# Replacements in a nanobody directed at an ester cyclase

A helical methionine, with its flexible and largely nonpolar side chain, is the most distinctive residue of the site considered here. The target is an ester cyclase from Rhodobacterales, possibly a single domain of it, and the binder is a nanobody.

Target sequence: MTNSELLQNFIQAVWINGDLGAVDQLFAPDAGADGLLPDMTLTPEDFKTMVMALLNLVQEPEISLVKMLEDEDWVAMMMRVRAQSQIGPDQISATGQIMARFKDGKIVEVYNHFDFLGLFQQLGLIPHEAVTLCLSGEPLG

Starting nanobody: DVQLQASGGGSVQAGGSLRLSCVASQNNIDDYLFGWYRQVPGSQRERVALIYKTQAMYAGSVEGRFTISRDNAKNSIYLQMNNLKPEDSAVYYCRARSKGNYWGQGTQVTVSS

Computed backbone of the complex, before any changes:
Amino acid sequence: MTNSELLQNFIQAVWINGDLGAVDQLFAPDAGADGLLPDMTLTPEDFKTMVMALLNLVQEPEISLVKMLEDEDWVAMMMRVRAQSQIGPDQISATGQIMARFKDGKIVEVYNHFDFLGLFQQLGLIPHEAVTLCLSGEPLG
Amino acid sequence: DVQLQASGGGSVQAGGSLRLSCVASQNNIDDYLFGWYRQVPGSQRERVALIYKTQAMYAGSVEGRFTISRDNAKNSIYLQMNNLKPEDSAVYYCRARSKGNYWGQGTQVTVSS
Repeated sequence: MTNSELLQNFIQAVWINGDLGAVDQLFAPDAGADGLLPDMTLTPEDFKTMVMALLNLVQEPEISLVKMLEDEDWVAMMMRVRAQSQIGPDQISATGQIMARFKDGKIVEVYNHFDFLGLFQQLGLIPHEAVTLCLSGEPLG
Repeated sequence: DVQLQASGGGSVQAGGSLRLSCVASQNNIDDYLFGWYRQVPGSQRERVALIYKTQAMYAGSVEGRFTISRDNAKNSIYLQMNNLKPEDSAVYYCRARSKGNYWGQGTQVTVSS
């Protein structure tokens, strides 16, 4: 199985199927997930907690692959997530990127750039004007 | 294949309590993501609670009133429902997720004013 196929299967297992045990199977023992929280590397256990929290906010997530690139030990994936809001009537759509390095079929490091701002705005948790206010130099709230 | 049997539904007056049980047919359920869902006729199922190992999450509408728990030795998941309200009336379903996605049969909860 290629590193690209491993990453695709992992994304499906965790986010679509809710198979949180897949995290333990794919991550190397001291690997973590970067880019999900500012200046933090999440342990596999903290990552599963974040997955649970996000899965609690949406229903019926779907993931579309926009592009997959592989170069030696690295895989880069750009994806679009669609889901239904759990806390309101709206559907949501957000994009994300993952860049993972593999060794011996395991993730040894991974970096995430997901549009949480867009997600939380669509969920009604952050005001829609948040970016515009921040661009003008005004603080939120 | 995992089969789930939900039970413990019934009728109760507002302010009362019920405890739902869900028994899984398969041993070694430690790595499953379990959930309780509810459905009112004509609506989509609403997620009420999730549990993975010892970590639980709740819908905002039930937080502080409901508690999800599990007993792996008995292959069972529970939903303790306290301070029940008429809007909690629904058919409740348990769900188990891992490599597969399995639903239990529903159990009716009816809360009267």

Every structure and effect described here is computed, and no binding has been measured. Residues are numbered sequentially along each chain, without an antibody numbering scheme. Each mutant is made from the running best, initially the starting nanobody, and compared with it. All replacements are in the binder.

## 1. R97S/K99Y

In the binder's CDR3, Arg97 hydrogen-bonds to the backbone of target Ile16 and Asn17 and rests against the latter, while Lys99 forms a salt bridge with target Asp19. Changed to serine and tyrosine, they give a mutant that scores far below the start and has no reliable placement. Lost reach and lost positive charge are both plausible causes.

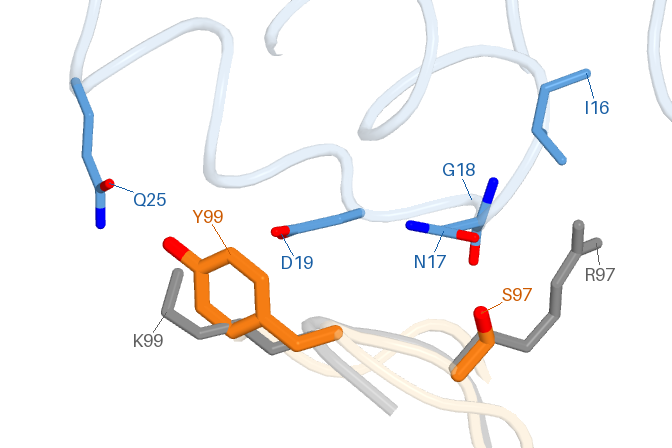
R97S/K99Y overlaid on the earlier pose near target Ile16, Asn17 and Asp19, with old side chains gray, new ones orange and target residues blue. Here and below, any dashes link polar atoms that lie close in one sampled model; the text goes by what most predictions agree on, which may be fewer bonds.

## 2. I51D/M57L

Both replacements fall in CDR2, where Ile51 only grazes target Met52 and Met57 lies against target Met52, Ala53 and Asn56. The pair is predicted to be very harmful, leaving the binding geometry uncertain. Aspartate may disturb a nonpolar position, or branched leucine may fit the helix less well than methionine.

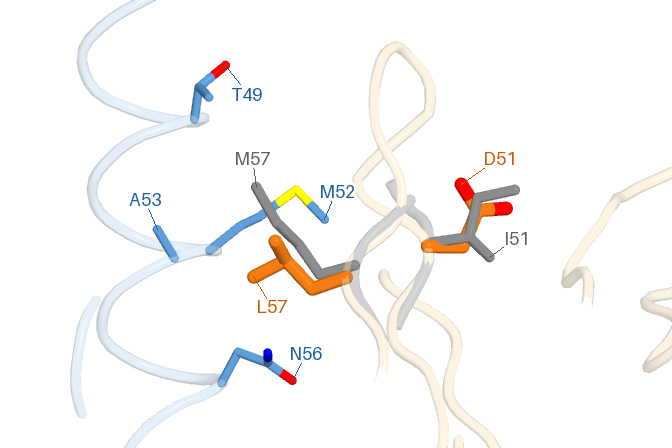
I51D/M57L superimposed on the earlier pose, with target Met52, Ala53 and Asn56.

## 3. Q55L/M57Y

Gln55 of CDR2 hydrogen-bonds to target Thr49 and touches target Met52; it becomes leucine as the helix-facing Met57 becomes tyrosine. This mutant is predicted to bind much more weakly. No dependable complex emerges, perhaps because leucine lacks a polar tip or because a rigid ring cannot follow the surface as methionine does.

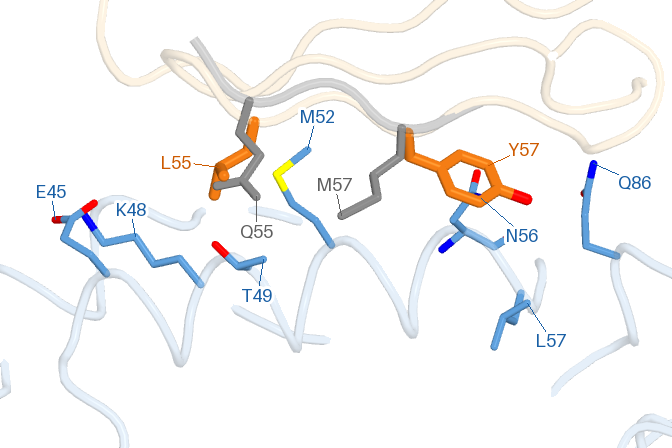
Q55L/M57Y on the earlier pose, beside target Thr49, Met52 and Asn56.

## 4. Q55I

Here binder Gln55 alone is replaced, putting isoleucine at its contact with target Thr49 and Met52. The mutant scores below the running best, and its position on the target is unresolved. Isoleucine branches close to the backbone and has no polar group, so it may suit this partly polar spot poorly.

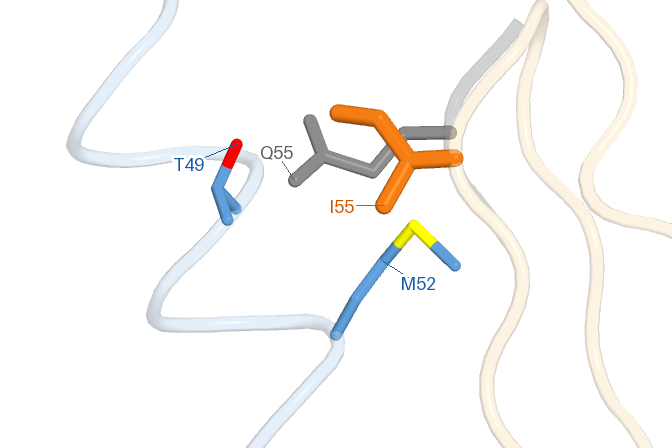
Q55I with target Thr49 and Met52.

## 5. Y58F

Tyr58 in CDR2 hydrogen-bonds to target Asn56 through its backbone. Removing its hydroxyl is predicted to be harmless, though it brings no gain, and the running best stands. Phe58 retains the bond, as expected of a main-chain contact. Elsewhere, the binder's framework Arg47 loses its hydrogen bond to the side chain of target Asn56 at no evident cost.

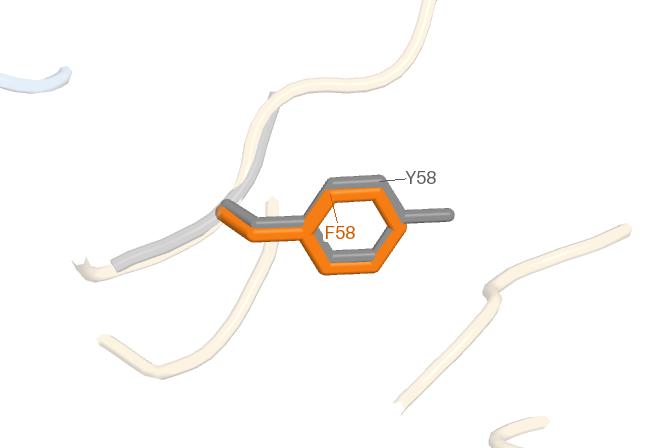
Y58F, with no target residue near enough to be drawn.

## 6. Y52W/M57S

Binder Tyr52, in CDR2, sits against target Leu20, Lys48 and Met52. It is enlarged to tryptophan while Met57, on the target helix, shrinks to serine. The result scores far below the running best and cannot be placed with confidence. Crowding at the first position or lost nonpolar contact at the second could be responsible.

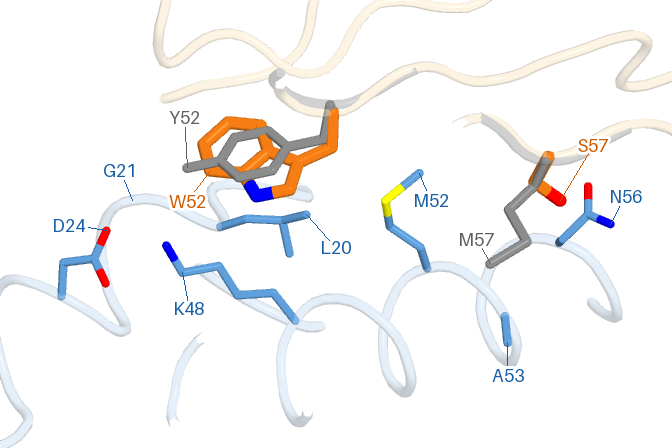
Y52W/M57S overlaid on the earlier pose, with target Leu20, Lys48, Met52 and Asn56.

## 7. M57W/S98M

Tryptophan takes the place of binder Met57 against target Met52, Ala53 and Asn56, and methionine replaces CDR3 Ser98, which just brushes target Asn17 and Asp19. Much weaker binding is predicted, with no settled orientation. Both side chains grow, and either may exceed the room available.

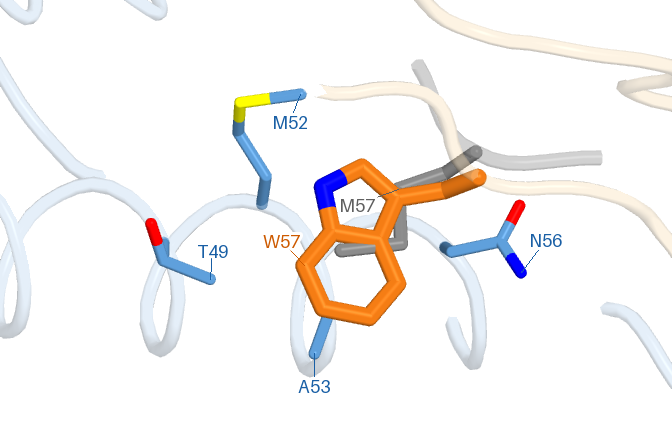
M57W beside target Thr49, Met52, Ala53 and Asn56.

## 8. D31S/Y52I

Asp31 in CDR1 lies near the like charges of target Asp19 and Asp24. It becomes serine, and Tyr52, against target Leu20, Lys48 and Met52, becomes isoleucine. Together these are predicted to be very harmful, and the modelled complex is unreliable. Any relief of repulsion may be outweighed by losing the ring, although serine could itself be costly.

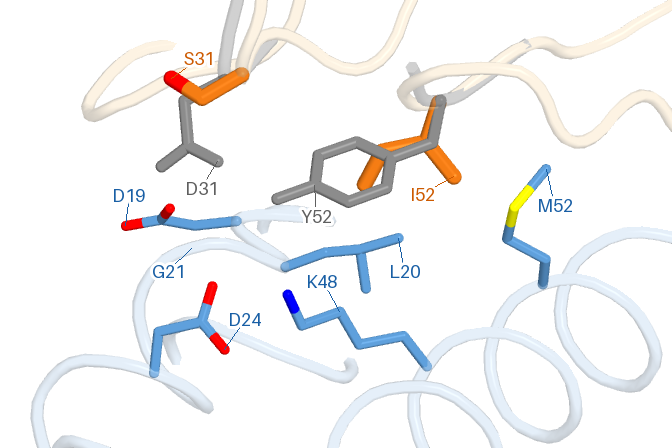
D31S/Y52I on the earlier pose, near target Asp19, Leu20, Asp24, Lys48 and Met52.

## 9. Q55I/S98I

Isoleucine now replaces both binder Gln55, at target Thr49 and Met52, and Ser98, at the fringe of target Asn17 and Asp19. The mutant scores far below the running best and lacks a trustworthy placement. The drop exceeds that for Q55I alone, suggesting that a branched, nonpolar residue at 98 adds a penalty of its own.

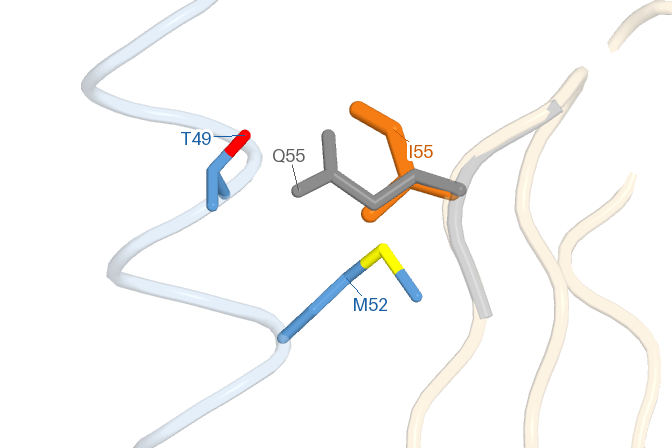
Q55I superimposed on the earlier pose, with target Thr49 and Met52.

## 10. D30E/S98N

Asp30 of CDR1, which has no persistent target contact, is lengthened to glutamate, while Ser98, lightly touching target Asn17 and Asp19, becomes asparagine. Weaker binding is predicted, and the docking is uncertain. The original contacts offer little explanation, though position 98 may have little room even for a polar group.

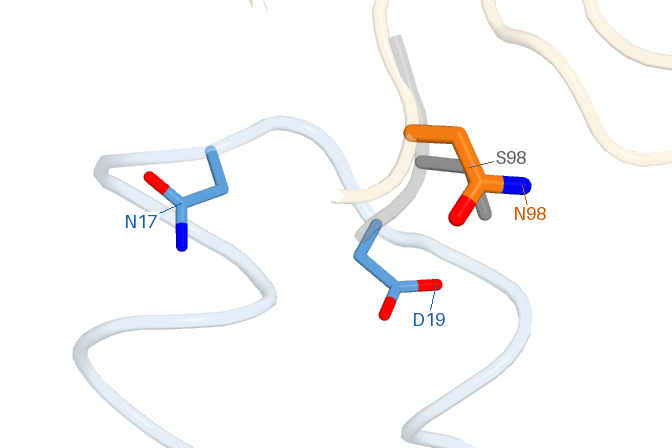
S98N near target Asn17 and Asp19.

## 11. Q55E/R97Q

Binder Gln55, bonded to target Thr49, becomes glutamate, and Arg97, bonded to the backbone of target Ile16 and Asn17, becomes glutamine. The mutant scores above the start and becomes the running best, carrying both replacements forward.

Glu55 still touches target Met52 but loses the bond to Thr49, while Gln97 keeps only the bond to the Asn17 backbone. Binder Arg47 also loses its hydrogen bonds to target Asn56. These losses do not explain the gain, and neither replacement can be credited alone.

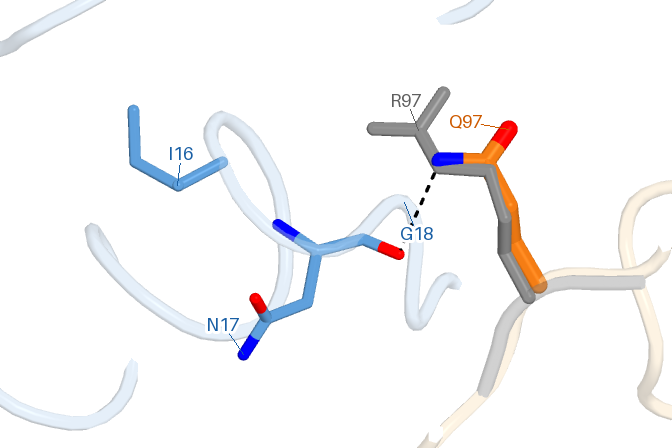
R97Q with target Ile16, Asn17 and Gly18.

## 12. D31T

In the running best, binder Asp31 remains close to the negative charge of target Asp24. Substituting neutral threonine is predicted to be very harmful, and no convincing complex forms. Charge repulsion would suggest the opposite, so the aspartate may have a role the contacts do not reveal, perhaps in shaping CDR1.

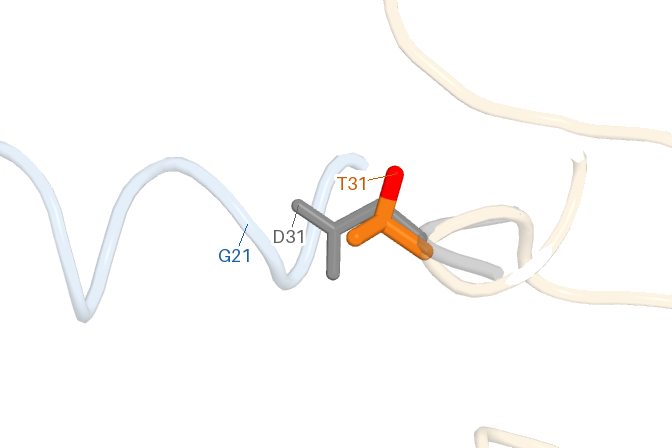
D31T overlaid on the earlier pose, near target Gly21.

## 13. L33Q/Y52L

Leu33 of CDR1, resting on target Gly18 and Met52, becomes glutamine, and Tyr52, against target Leu20, Lys48 and Met52, becomes leucine. This combination scores far below the running best, with its binding mode in doubt. Added polarity and the missing ring could each loosen the packing around the target methionine.

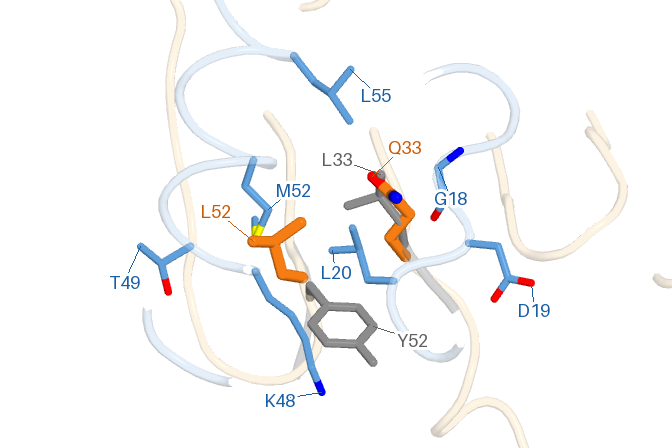
L33Q/Y52L on the earlier pose, with target Gly18, Leu20, Lys48 and Met52.

## 14. D31W

Tryptophan is tried in place of binder Asp31, the neighbor of target Asp24. The mutant is predicted to bind much more weakly and finds no dependable position. Since the far smaller threonine also fares badly, loss of the aspartate is a likelier cause than bulk alone.

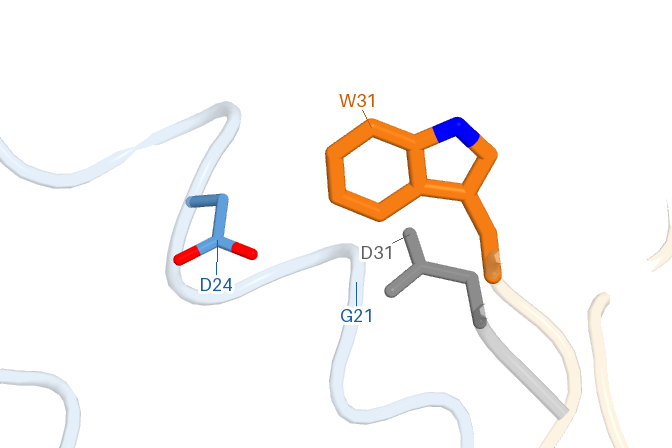
D31W beside target Gly21 and Asp24.

## 15. L33F/E55V

Phenylalanine replaces binder Leu33 at target Gly18 and Met52, and valine replaces Glu55, which also touches that methionine. The mutant scores far below the running best, and its contacts cannot be assigned reliably. The ring may be too large, while valine repeats the nonpolar, branched character of the unfavorable Q55I.

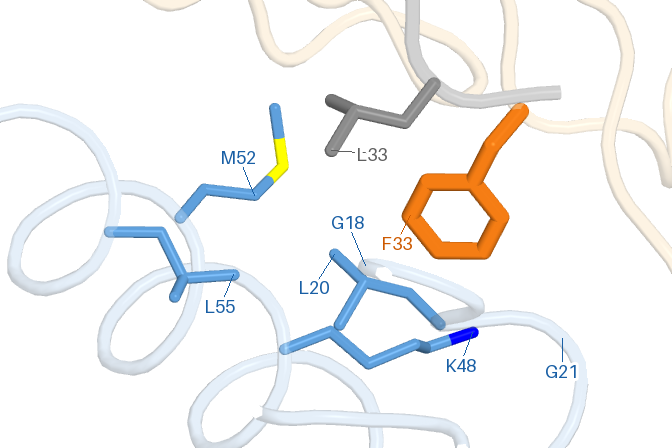
L33F among target Gly18, Leu20, Met52 and Leu55.

## 16. I51Q/Y58A

Binder Ile51, in marginal contact with target Met52, becomes glutamine, and Tyr58, whose backbone bonds to target Asn56, is cut back to alanine. The mutant scores about level with the running best and is not carried forward. Both contacts persist, and binder Leu50 gains contact with target Leu55. Neither original side chain appears essential, consistent with position 58 acting through its main chain.

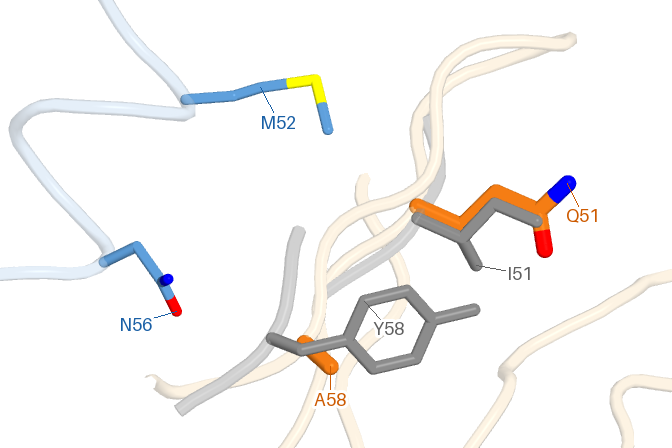
I51Q/Y58A with target Met52 and Asn56.

## 17. A56S/S98G

Ala56 in CDR2, which has no stable target contact, becomes serine, while Ser98, at the edge of target Asn17 and Asp19, becomes glycine. The pair is predicted to be helpful, and both replacements enter the running best. Ser56 still makes no lasting contact and Gly98 remains peripheral, so the contacts give no reason. Glycine may ease the conformation of CDR3, but its effect is not isolated.

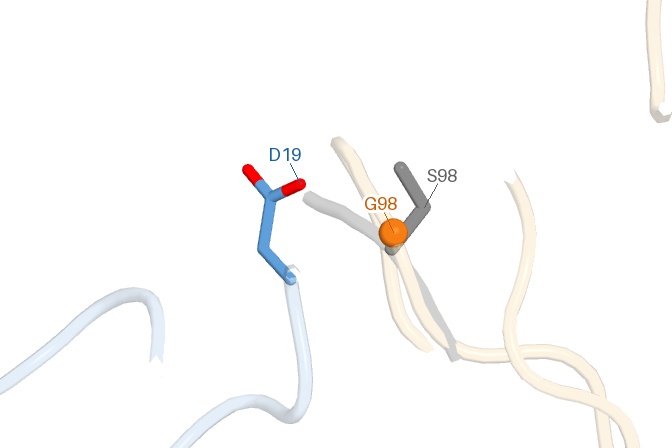
S98G near target Asp19.

## 18. L50F

Leu50 of CDR2 lies against target Asn56. With phenylalanine there, the mutant is predicted to bind more tightly and becomes the running best. Phe50 keeps that contact and extends to target Met52 and Leu55, while binder Leu33 gains contact with target Leu20. The broader ring probably covers a nonpolar patch of helix that leucine fills incompletely.

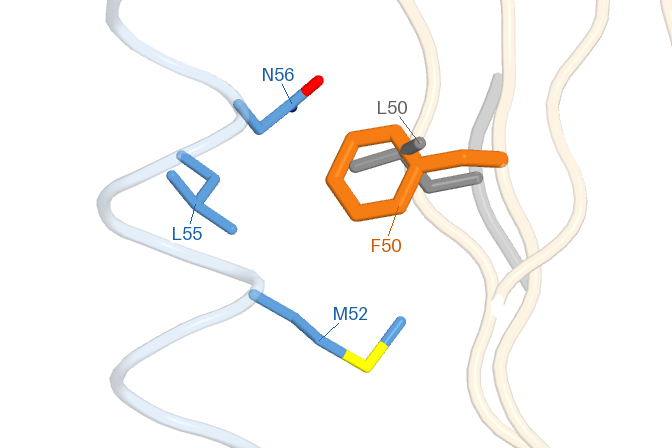
L50F with target Met52, Leu55 and Asn56.

## What the predictions favor

The best design overall carries L50F/Q55E/A56S/R97Q/S98G. It scores far above the start, and its interface is predicted with confidence.

Final nanobody: DVQLQASGGGSVQAGGSLRLSCVASQNNIDDYLFGWYRQVPGSQRERVAFIYKTESMYAGSVEGRFTISRDNAKNSIYLQMNNLKPEDSAVYYCRAQGKGNYWGQGTQVTVSS

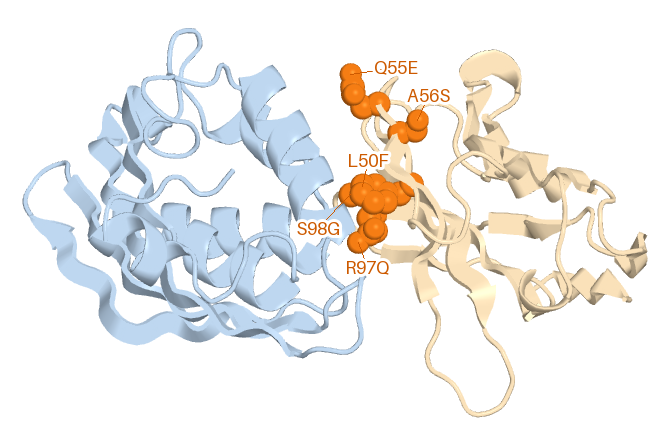
The final complex, with the target pale blue, the binder pale orange and side chains that differ from the start as orange spheres.

The predictions favor nonpolar packing around target Met52, supplied by binder Phe50, Tyr52 and Met57, with Leu33 on nearby target Leu20. Phenylalanine at 50 is the only gain traced to a single replacement. Every mutant altering binder position 33, 52 or 57 scores far below its parent, so these residues are best retained, although each is tested only alongside another change.

Polar contacts complete the interface. Binder Arg47, never varied, hydrogen-bonds to the backbone of target Leu55 and Val58, and through its own backbone to target Gln86. Binder Gln97 bonds to the backbone of target Asn17. The main chain at binder position 58 holds target Asn56, and its side chain appears free to vary.

At the margins, the predictions favor a long polar residue such as glutamate at binder position 55 and, more tentatively, a very small one at 98. They argue against branched nonpolar side chains at either position, and against removing binder Asp31 merely because it faces acidic target residues.